The target is a DUF3828 domain-containing protein from Cyanophyceae, and the sequence used may cover only one domain of it. The binder is a nanobody, numbered here sequentially along its chain rather than by an antibody scheme. Both the complexes and the binding effects described below came from calculation, and no experiment has tested them.

Target sequence: MPLPQLMPVLAAVALTPCPAPVQVQLDGLYRWQVARQERSGPIEIKSQQSRFTPGLYQKLRRAYGLNPASGRFVDFDLFSGTQVSTFGAKVLGCTALPGGGLEARVAVQAGLRNRPSEAPQQLHYQLVRGPAGSWKIADIVYAHPAGFRLSSYLAELLGPKL

Starting nanobody sequence: DVQLVESGGGVVQPGGSLRLSCVASGYTSPLARMGWYRQAPGKEREKVAHIKLDGSTYYADSAKGRFTISRDESKNTVYLQMNSLRPEDTAAYYCRAQGLYIGDDYWGQGTLVTVSS

The predicted pose of the binder on its target:
Amino acid sequence: MPLPQLMPVLAAVALTPCPAPVQVQLDGLYRWQVARQERSGPIEIKSQQSRFTPGLYQKLRRAYGLNPASGRFVDFDLFSGTQVSTFGAKVLGCTALPGGGLEARVAVQAGLRNRPSEAPQQLHYQLVRGPAGSWKIADIVYAHPAGFRLSSYLAELLGPKL
Amino acid sequence: DVQLVESGGGVVQPGGSLRLSCVASGYTSPLARMGWYRQAPGKEREKVAHIKLDGSTYYADSAKGRFTISRDESKNTVYLQMNSLRPEDTAAYYCRAQGLYIGDDYWGQGTLVTVSS
Repeated sequence: MPLPQLMPVLAAVALTPCPAPVQVQLDGLYRWQVARQERSGPIEIKSQQSRFTPGLYQKLRRAYGLNPASGRFVDFDLFSGTQVSTFGAKVLGCTALPGGGLEARVAVQAGLRNRPSEAPQQLHYQLVRGPAGSWKIADIVYAHPAGFRLSSYLAELLGPKL
Repeated sequence: DVQLVESGGGVVQPGGSLRLSCVASGYTSPLARMGWYRQAPGKEREKVAHIKLDGSTYYADSAKGRFTISRDESKNTVYLQMNSLRPEDTAAYYCRAQGLYIGDDYWGQGTLVTVSS
């Protein structure tokens, strides 16, 4: 009985509303992201520490602490996956991950001041349960380019040189 | 196919000036950032300066006050005006352009700058 194939297999993922705590967390992250998009100095990621797993946070802190003169540094905006500014974001929904985790899809409005939607991007946030049942961001997967993953990027950036 | 062609390198005495140019072609979407990097023999490549589409700029400490990056909006050409040159500025200078997304990243072939008496 092929009734399961009635659903669009093209959408390989069943998207449901995210739990309210996940929605609130990602809305807060993007409020911070939009507010910091003025031309400013070093990224102050410490204010967002509670949103991330300890492991991811430590890698983010190390990455943003790299000296630009060394030739190895973060050279794109991690929370948009672009080279331009973030003007807004919308949490589209969640899917379940193995082990009780969630993946939240976030549509990011990115672009230039006169074309604020010039570079639309989607980030898939992978979250796990933290202490006391809180949700922590463990990784980000970028829709463009397909399969690009924050944890892999950080491992290359922070690892030994070849 | 995005191509970056640098020019303006050469040999100059300490205290002299050079203007580097980088012409971009073959792009289909805006180049959100263009910049200059340099690499001296035996050293890692380092960022010198960049300019974004909104006109904002960045300079490495070694370049501040001596180098000026600019961009010709009509020709998608980026320039690096280098004044008060020193022997430690001797390097191959590379143009870099980045599109709107991660992965849209392009490099020129480099132009050699030699500062010597």

The site on the target was built mostly from loops and strands. Phe76, Tyr142, Pro145 and Phe148 gave it a greasy, partly aromatic patch beside Gly81. Thr82, Gln83, Ala119, Pro120, Gln121 and His144 formed a more mixed surface next to it, and two charged residues, Asp75 and Lys161, offered partners for salt bridges.

The starting nanobody met this surface mainly with its third loop, CDR3. Binder Tyr101 and Ile102 made the broadest contacts, while binder Arg96 paired with target Asp75 and framework Glu44 paired with target Lys161. This was the first working design, the one against which each new candidate was compared until another replaced it.

## I102S

The mutation replaced Ile102, in CDR3. Its side chain lay against the target's Phe76, Gly81, Tyr142, Pro145 and Phe148, and its backbone hydrogen-bonded to the backbone of Gly81. Serine was predicted to bind far worse, so isoleucine stayed. The model could not place Ser102 reliably against the target. A likely reason is that a small, polar side chain is a poor substitute for a hydrophobic one on so greasy a patch.

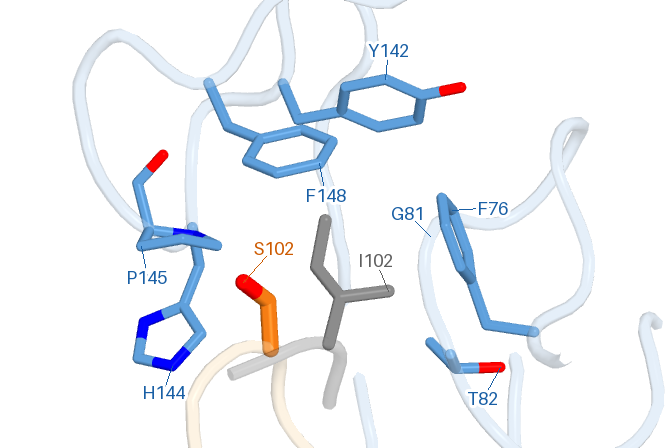
Close-up of I102S laid onto the earlier design's pose, with the old side chain in gray, the new one in orange and target residues Phe76, Gly81, Thr82, Tyr142, His144, Pro145 and Phe148 in blue. Throughout, dashed lines are the polar contacts of just the one model drawn; the text counts only contacts that most of the models share.

## Y101F

Tyr101, the neighboring CDR3 residue, packed against the target's Thr82, Ala119, Pro120, Gln121 and His144, and its side chain hydrogen-bonded to the backbone of Pro120. The mutation to phenylalanine removed only the hydroxyl group. The modelled interaction was about as strong as before, and the working design was left unchanged. Phe101 kept its packing on Thr82, Ala119, Gln121 and His144 but lost both contacts with Pro120. Elsewhere, binder Gln98 gained a hydrogen bond to target Asp75 and packing on Phe76, and binder Tyr37 came to rest on target Gly71, while binder Leu100 lost its contact with Glu118. The aromatic ring probably matters more here than the hydroxyl.

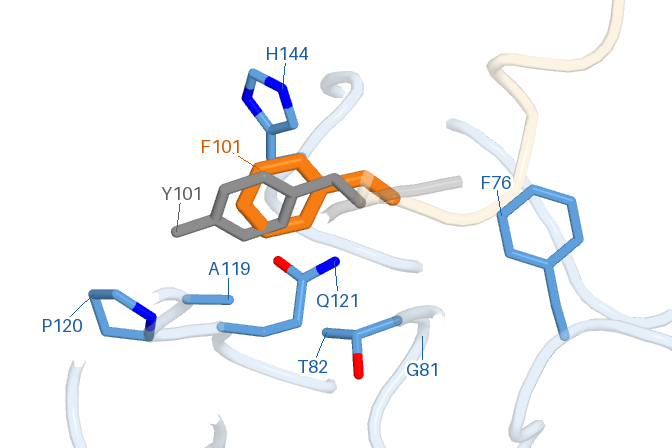
Close-up of Y101F with target residues Phe76, Gly81, Thr82, Ala119, Pro120, Gln121 and His144.

## Y101I + I102T

This candidate changed both central CDR3 residues at once. Tyr101 still covered the Thr82 to Gln121 side of the site and His144, and Ile102 still filled the patch around Phe76, Tyr142 and Phe148. The pair brought a large predicted loss, and neither mutation was kept. Neither new residue had a dependable position at the interface. The candidate gave up an aromatic ring at 101 and put a more polar side chain at 102, but the result cannot be divided between the two.

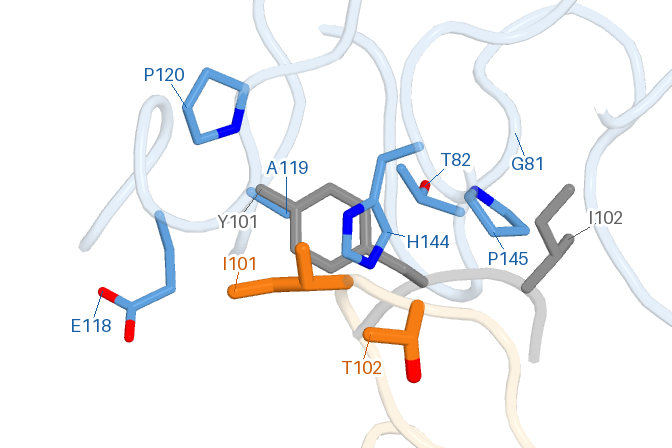
Close-up of Y101I + I102T laid onto the earlier design's pose, with target residues Gly81, Thr82, Glu118, Ala119, Pro120, His144 and Pro145.

## Y101L

Here Tyr101 changed alone, to leucine. The tyrosine it replaced packed on target Thr82, Ala119, Pro120, Gln121 and His144 and hydrogen-bonded to the backbone of Pro120. The candidate was expected to be a much weaker binder, and tyrosine remained in the working design. Leu101 could not be placed with confidence. Leucine is hydrophobic but has no aromatic ring, which may be what this surface misses, since phenylalanine had been tolerated.

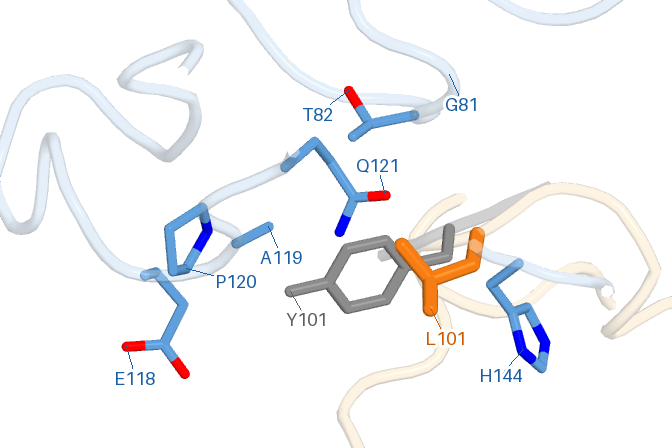
Close-up of Y101L with target residues Gly81, Thr82, Glu118, Ala119, Pro120, Gln121 and His144.

## I102P

Proline took the place of Ile102, which packed on target Phe76, Gly81, Tyr142, Pro145 and Phe148 and shared a backbone-to-backbone hydrogen bond with Gly81. The modelled interaction became far weaker, and the mutation was dropped. No trustworthy position emerged for Pro102. Proline is hydrophobic, but its ring stiffens the backbone and limits its hydrogen bonding, a plausible handicap at a position that used both side chain and backbone.

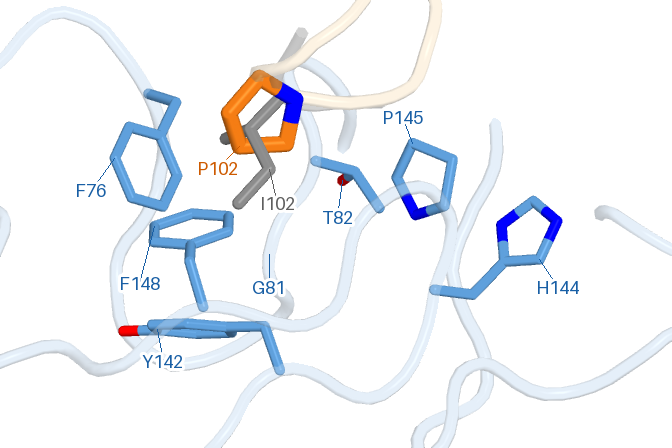
Close-up of I102P with target residues Phe76, Gly81, Thr82, Tyr142, His144, Pro145 and Phe148.

## Q98E + Y101I

Gln98, also in CDR3, rested on the target's Gln83. This candidate made it glutamate and, at the same time, turned Tyr101 into isoleucine, replacing the ring that packed on Thr82, Ala119, Pro120, Gln121 and His144. Predicted binding fell sharply, and the working design kept both original residues. Neither replacement was confidently positioned. The loss of the aromatic ring at 101 may have contributed, as it could have with leucine, but the effect of the new negative charge at 98 was not isolated.

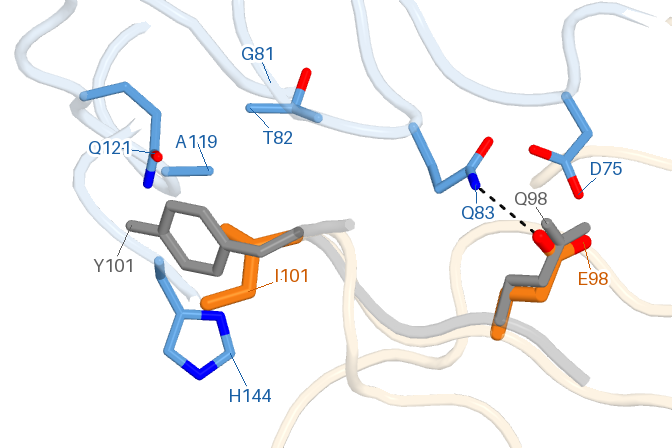
Close-up of Q98E + Y101I with target residues Asp75, Gly81, Thr82, Gln83, Ala119, Gln121 and His144.

## L100S

Leu100 in CDR3 packed on the target's Glu118 and Ala119, and its backbone hydrogen-bonded to that of Gln83. With serine in its place, the candidate was predicted to bind worse, a clear loss though not among the largest. Leucine was retained. The placement of Ser100 was too uncertain to show which contacts survived. Serine's smaller, more polar side chain probably suits this position less well than a hydrophobic one.

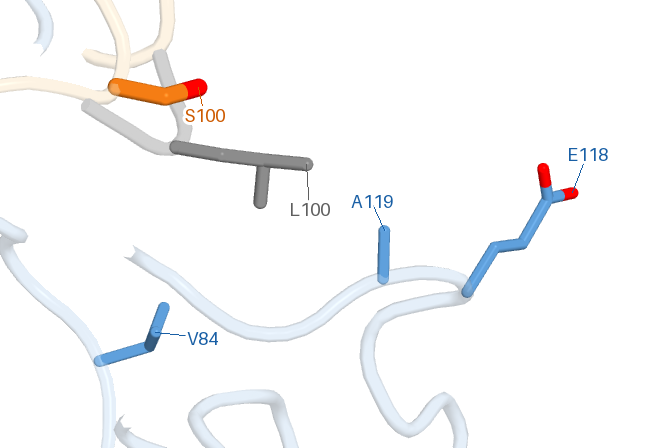
Close-up of L100S with target residues Val84, Glu118 and Ala119.

## I102L

This mutation exchanged Ile102 for leucine, an isomer of the same size and similar greasiness. The isoleucine had packed on target Phe76, Gly81, Tyr142, Pro145 and Phe148, with its backbone bonded to that of Gly81. Even so, the predicted loss was large, and isoleucine stayed. Leu102 had no reliable modelled position. Because the two side chains differ mainly in where they branch, shape seems to matter here as well as hydrophobicity.

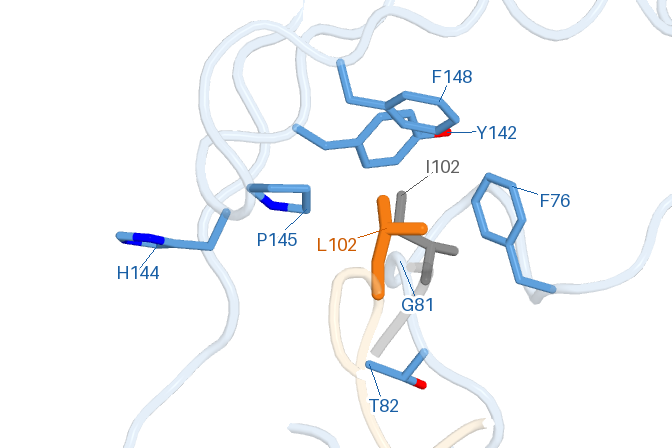
Close-up of I102L with target residues Phe76, Gly81, Thr82, Tyr142, His144, Pro145 and Phe148.

## R33K + L100I

Two mutations came together. Arg33, in CDR1, hydrogen-bonded to the target's Gln83; Leu100 packed on Glu118 and Ala119 and made a backbone-to-backbone hydrogen bond with Gln83. The candidate was predicted to bind better, and both mutations entered the working design. Lys33 kept the hydrogen bond to Gln83, and Ile100 kept the backbone one, but the packing on Glu118 and Ala119 was gone. These contacts do not explain the gain, nor do they show which mutation was responsible.

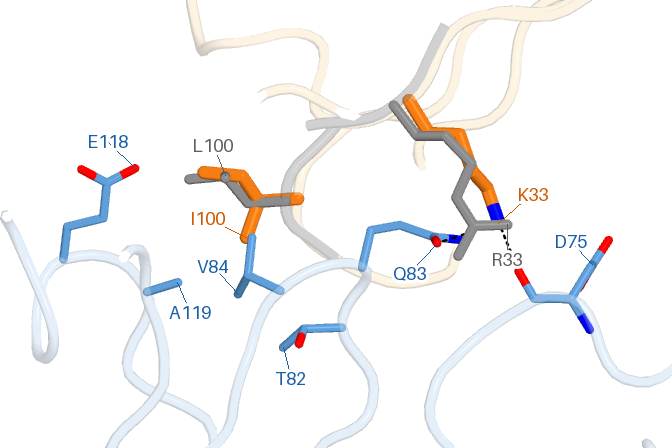
Close-up of R33K + L100I with target residues Asp75, Thr82, Gln83, Val84, Glu118 and Ala119.

## Q98L + I100P

Starting from the updated working design, this candidate replaced Gln98, which packed on target Gln83, with leucine, and Ile100, whose backbone hydrogen-bonded to that of Gln83, with proline. It was expected to be a far weaker binder, and neither mutation was adopted. Both new residues lacked a confident placement. Proline's rigid, less versatile backbone may have disturbed position 100, although this candidate alone could not separate that from the change at 98.

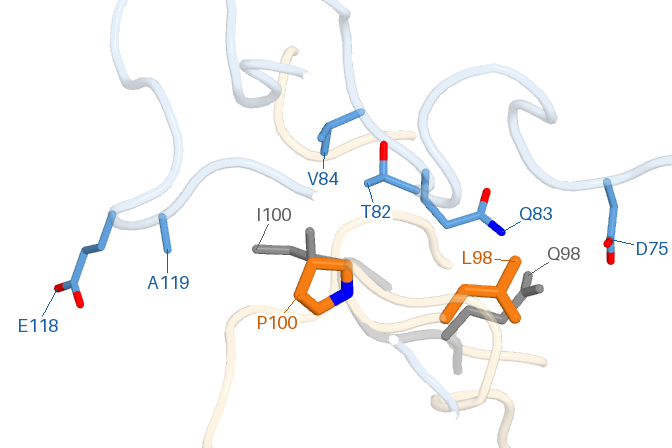
Close-up of Q98L + I100P with target residues Asp75, Thr82, Gln83, Val84, Glu118 and Ala119.

## L53Y

Leu53, in CDR2, touched the target's Leu112 at the edge of the site. Tyrosine offered a larger, aromatic side chain there. The prediction showed essentially no change in binding, so leucine was kept. Tyr53 still packed on Leu112 and also reached Val84. The extra contact, probably a result of tyrosine's greater size, brought no predicted benefit.

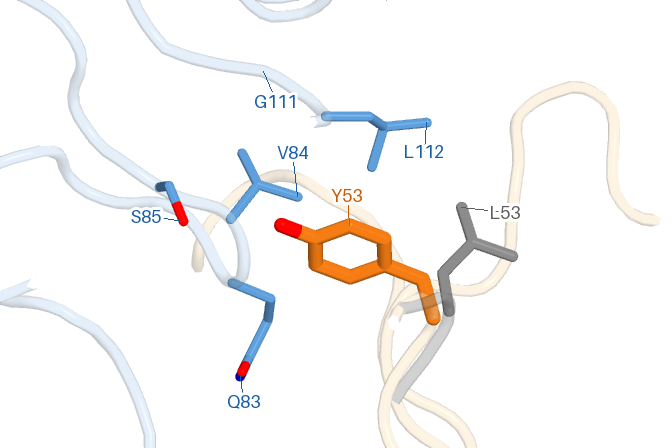
Close-up of L53Y with target residues Gln83, Val84, Ser85, Gly111 and Leu112.

## G99S

Gly99, in CDR3, made only marginal contact with the target's Gln83. Serine added a small polar side chain. The result was a large predicted loss, and glycine stayed. Ser99 was not reliably placed. With so little contact to lose, the interface itself does not explain the drop; glycine's unusual backbone freedom may be what the loop needs here.

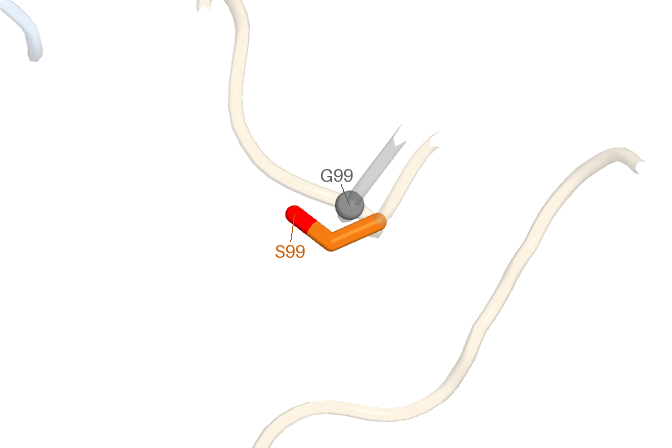
Close-up of G99S, where no target residue lies close enough to be drawn.

## K33Y + Y101R

This candidate replaced Lys33, which hydrogen-bonded to the target's Gln83, with tyrosine. It also replaced Tyr101, which packed on Thr82, Ala119, Pro120, Gln121 and His144 and bonded to the backbone of Pro120, with arginine. Binding was predicted to be far worse, and the working design did not change. Neither new residue settled into a confident position. Arginine is charged and has no aromatic ring, so it may suit position 101 poorly, but the share due to K33Y is unknown.

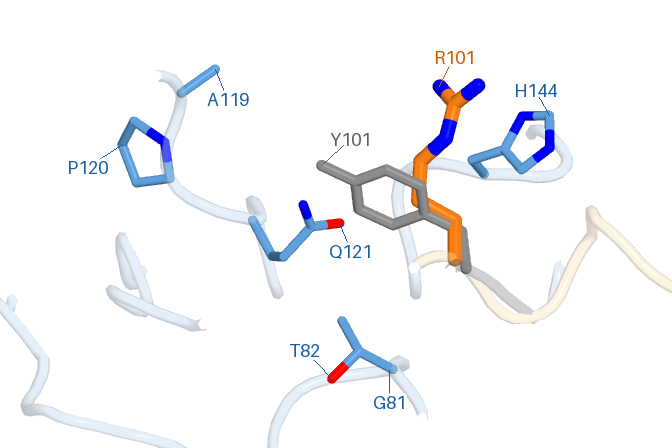
Close-up of Y101R, from the candidate K33Y + Y101R, with target residues Gly81, Thr82, Ala119, Pro120, Gln121 and His144.

## Q98L

Leucine returned at position 98, this time alone. The glutamine it replaced packed only on the target's Gln83. The modelled interaction became stronger, and Q98L joined the working design. Leu98 packed on Phe76 as well as Gln83. Binder Tyr37 gained packing on target Gly71, and binder Lys47 gained both packing and a backbone-to-backbone hydrogen bond with Ala69, while Lys33 lost its hydrogen bond to Gln83. A hydrophobic side chain probably suits the neighborhood of Phe76 better than a polar one. The result also points to I100P as the source of the loss in the earlier pair.

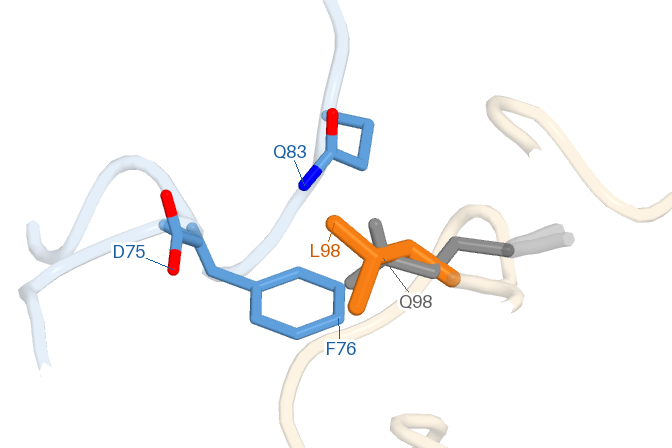
Close-up of Q98L with target residues Asp75, Phe76 and Gln83.

## G103N

Gly103, near the end of CDR3, just grazed the target's Phe76 and Phe148. The mutation gave it a polar asparagine side chain. The candidate was expected to bind much more weakly, and glycine was retained. Asn103 packed on Pro145, and binder Leu53 regained contact with Leu112. Against that, binder Ala32 lost its packing on Gln83, Tyr37 its contact with Gly71, and Lys47 its backbone bond to Ala69. The added bulk may have disturbed the surrounding fit.

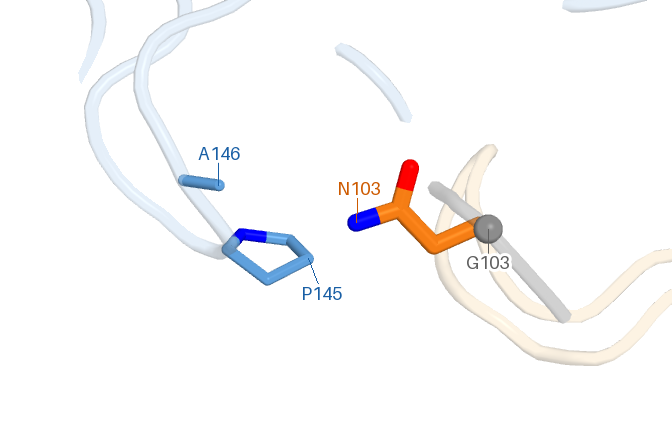
Close-up of G103N, with the old binder laid onto the new pose and target residues Pro145 and Ala146.

## G103W

The same glycine, with its slight contacts to target Phe76 and Phe148, was next replaced by tryptophan, the largest side chain. Predicted binding again dropped by a large margin, and Gly103 stayed. Trp103 packed on His144 and Pro145, but the whole modelled pose shifted. Lys33 regained its hydrogen bond to Gln83 and Ile100 packed on Thr82 and Val84, while the contacts of Ala32 with Gln83, Tyr37 with Gly71 and the Lys47 backbone with Ala69 disappeared. As with asparagine, size is the likely problem.

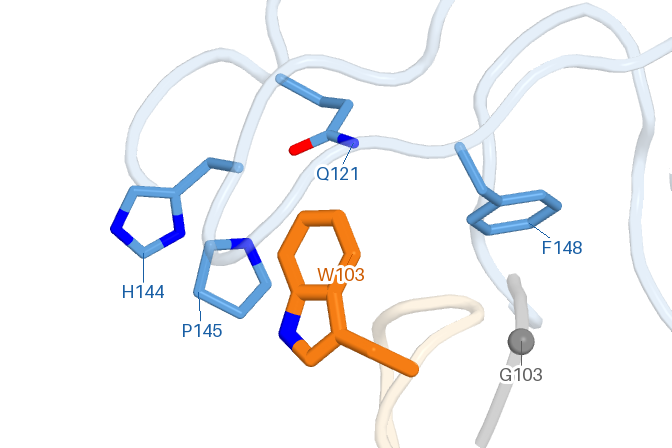
Close-up of G103W with target residues Gln121, His144, Pro145 and Phe148.

## The best design

The best design overall was the starting nanobody carrying R33K + L100I + Q98L. It was predicted to bind far better than the start, though confidence in its modelled interface was only moderate.

Final nanobody sequence: DVQLVESGGGVVQPGGSLRLSCVASGYTSPLAKMGWYRQAPGKEREKVAHIKLDGSTYYADSAKGRFTISRDESKNTVYLQMNSLRPEDTAAYYCRALGIYIGDDYWGQGTLVTVSS

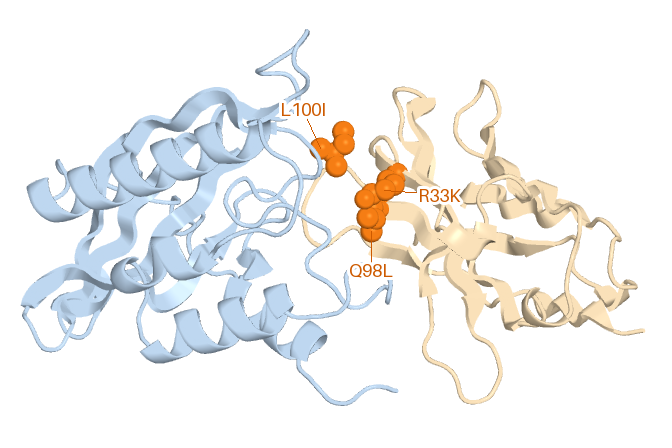
The whole final complex, with the target in pale blue, the binder in pale orange and the side chains that differ from the start as orange spheres.

## What this target wants from a binder

The predictions favor a CDR3 centered on Tyr101 and Ile102. Position 101 calls for an aromatic ring against Thr82, Ala119, Gln121 and His144: phenylalanine matched tyrosine, leucine alone did not, and isoleucine and arginine failed only in combinations. Position 102 favors isoleucine itself against Phe76, Gly81, Tyr142 and Phe148. Serine, proline and even leucine were all predicted to be far worse there, and threonine appeared only in a losing pair.

At position 98, leucine is favored over glutamine, with Phe76 and Gln83 as its partners. Position 100 appears to want a hydrophobic residue that keeps the backbone bond to Gln83. Serine was worse and proline probably much worse, while isoleucine's advantage over leucine remains tied to R33K. Glycine is best kept at 99 and 103, where every side chain tried brought a large predicted loss.

Position 53 looks tolerant, since leucine and tyrosine performed alike. The salt bridges from binder Arg96 to Asp75 and from binder Glu44 to Lys161 persisted in the final model and are sensible to preserve, but neither was tested by mutation. The main things to avoid are losing the ring at 101, reshaping the side chain at 102, and adding bulk at the two glycines.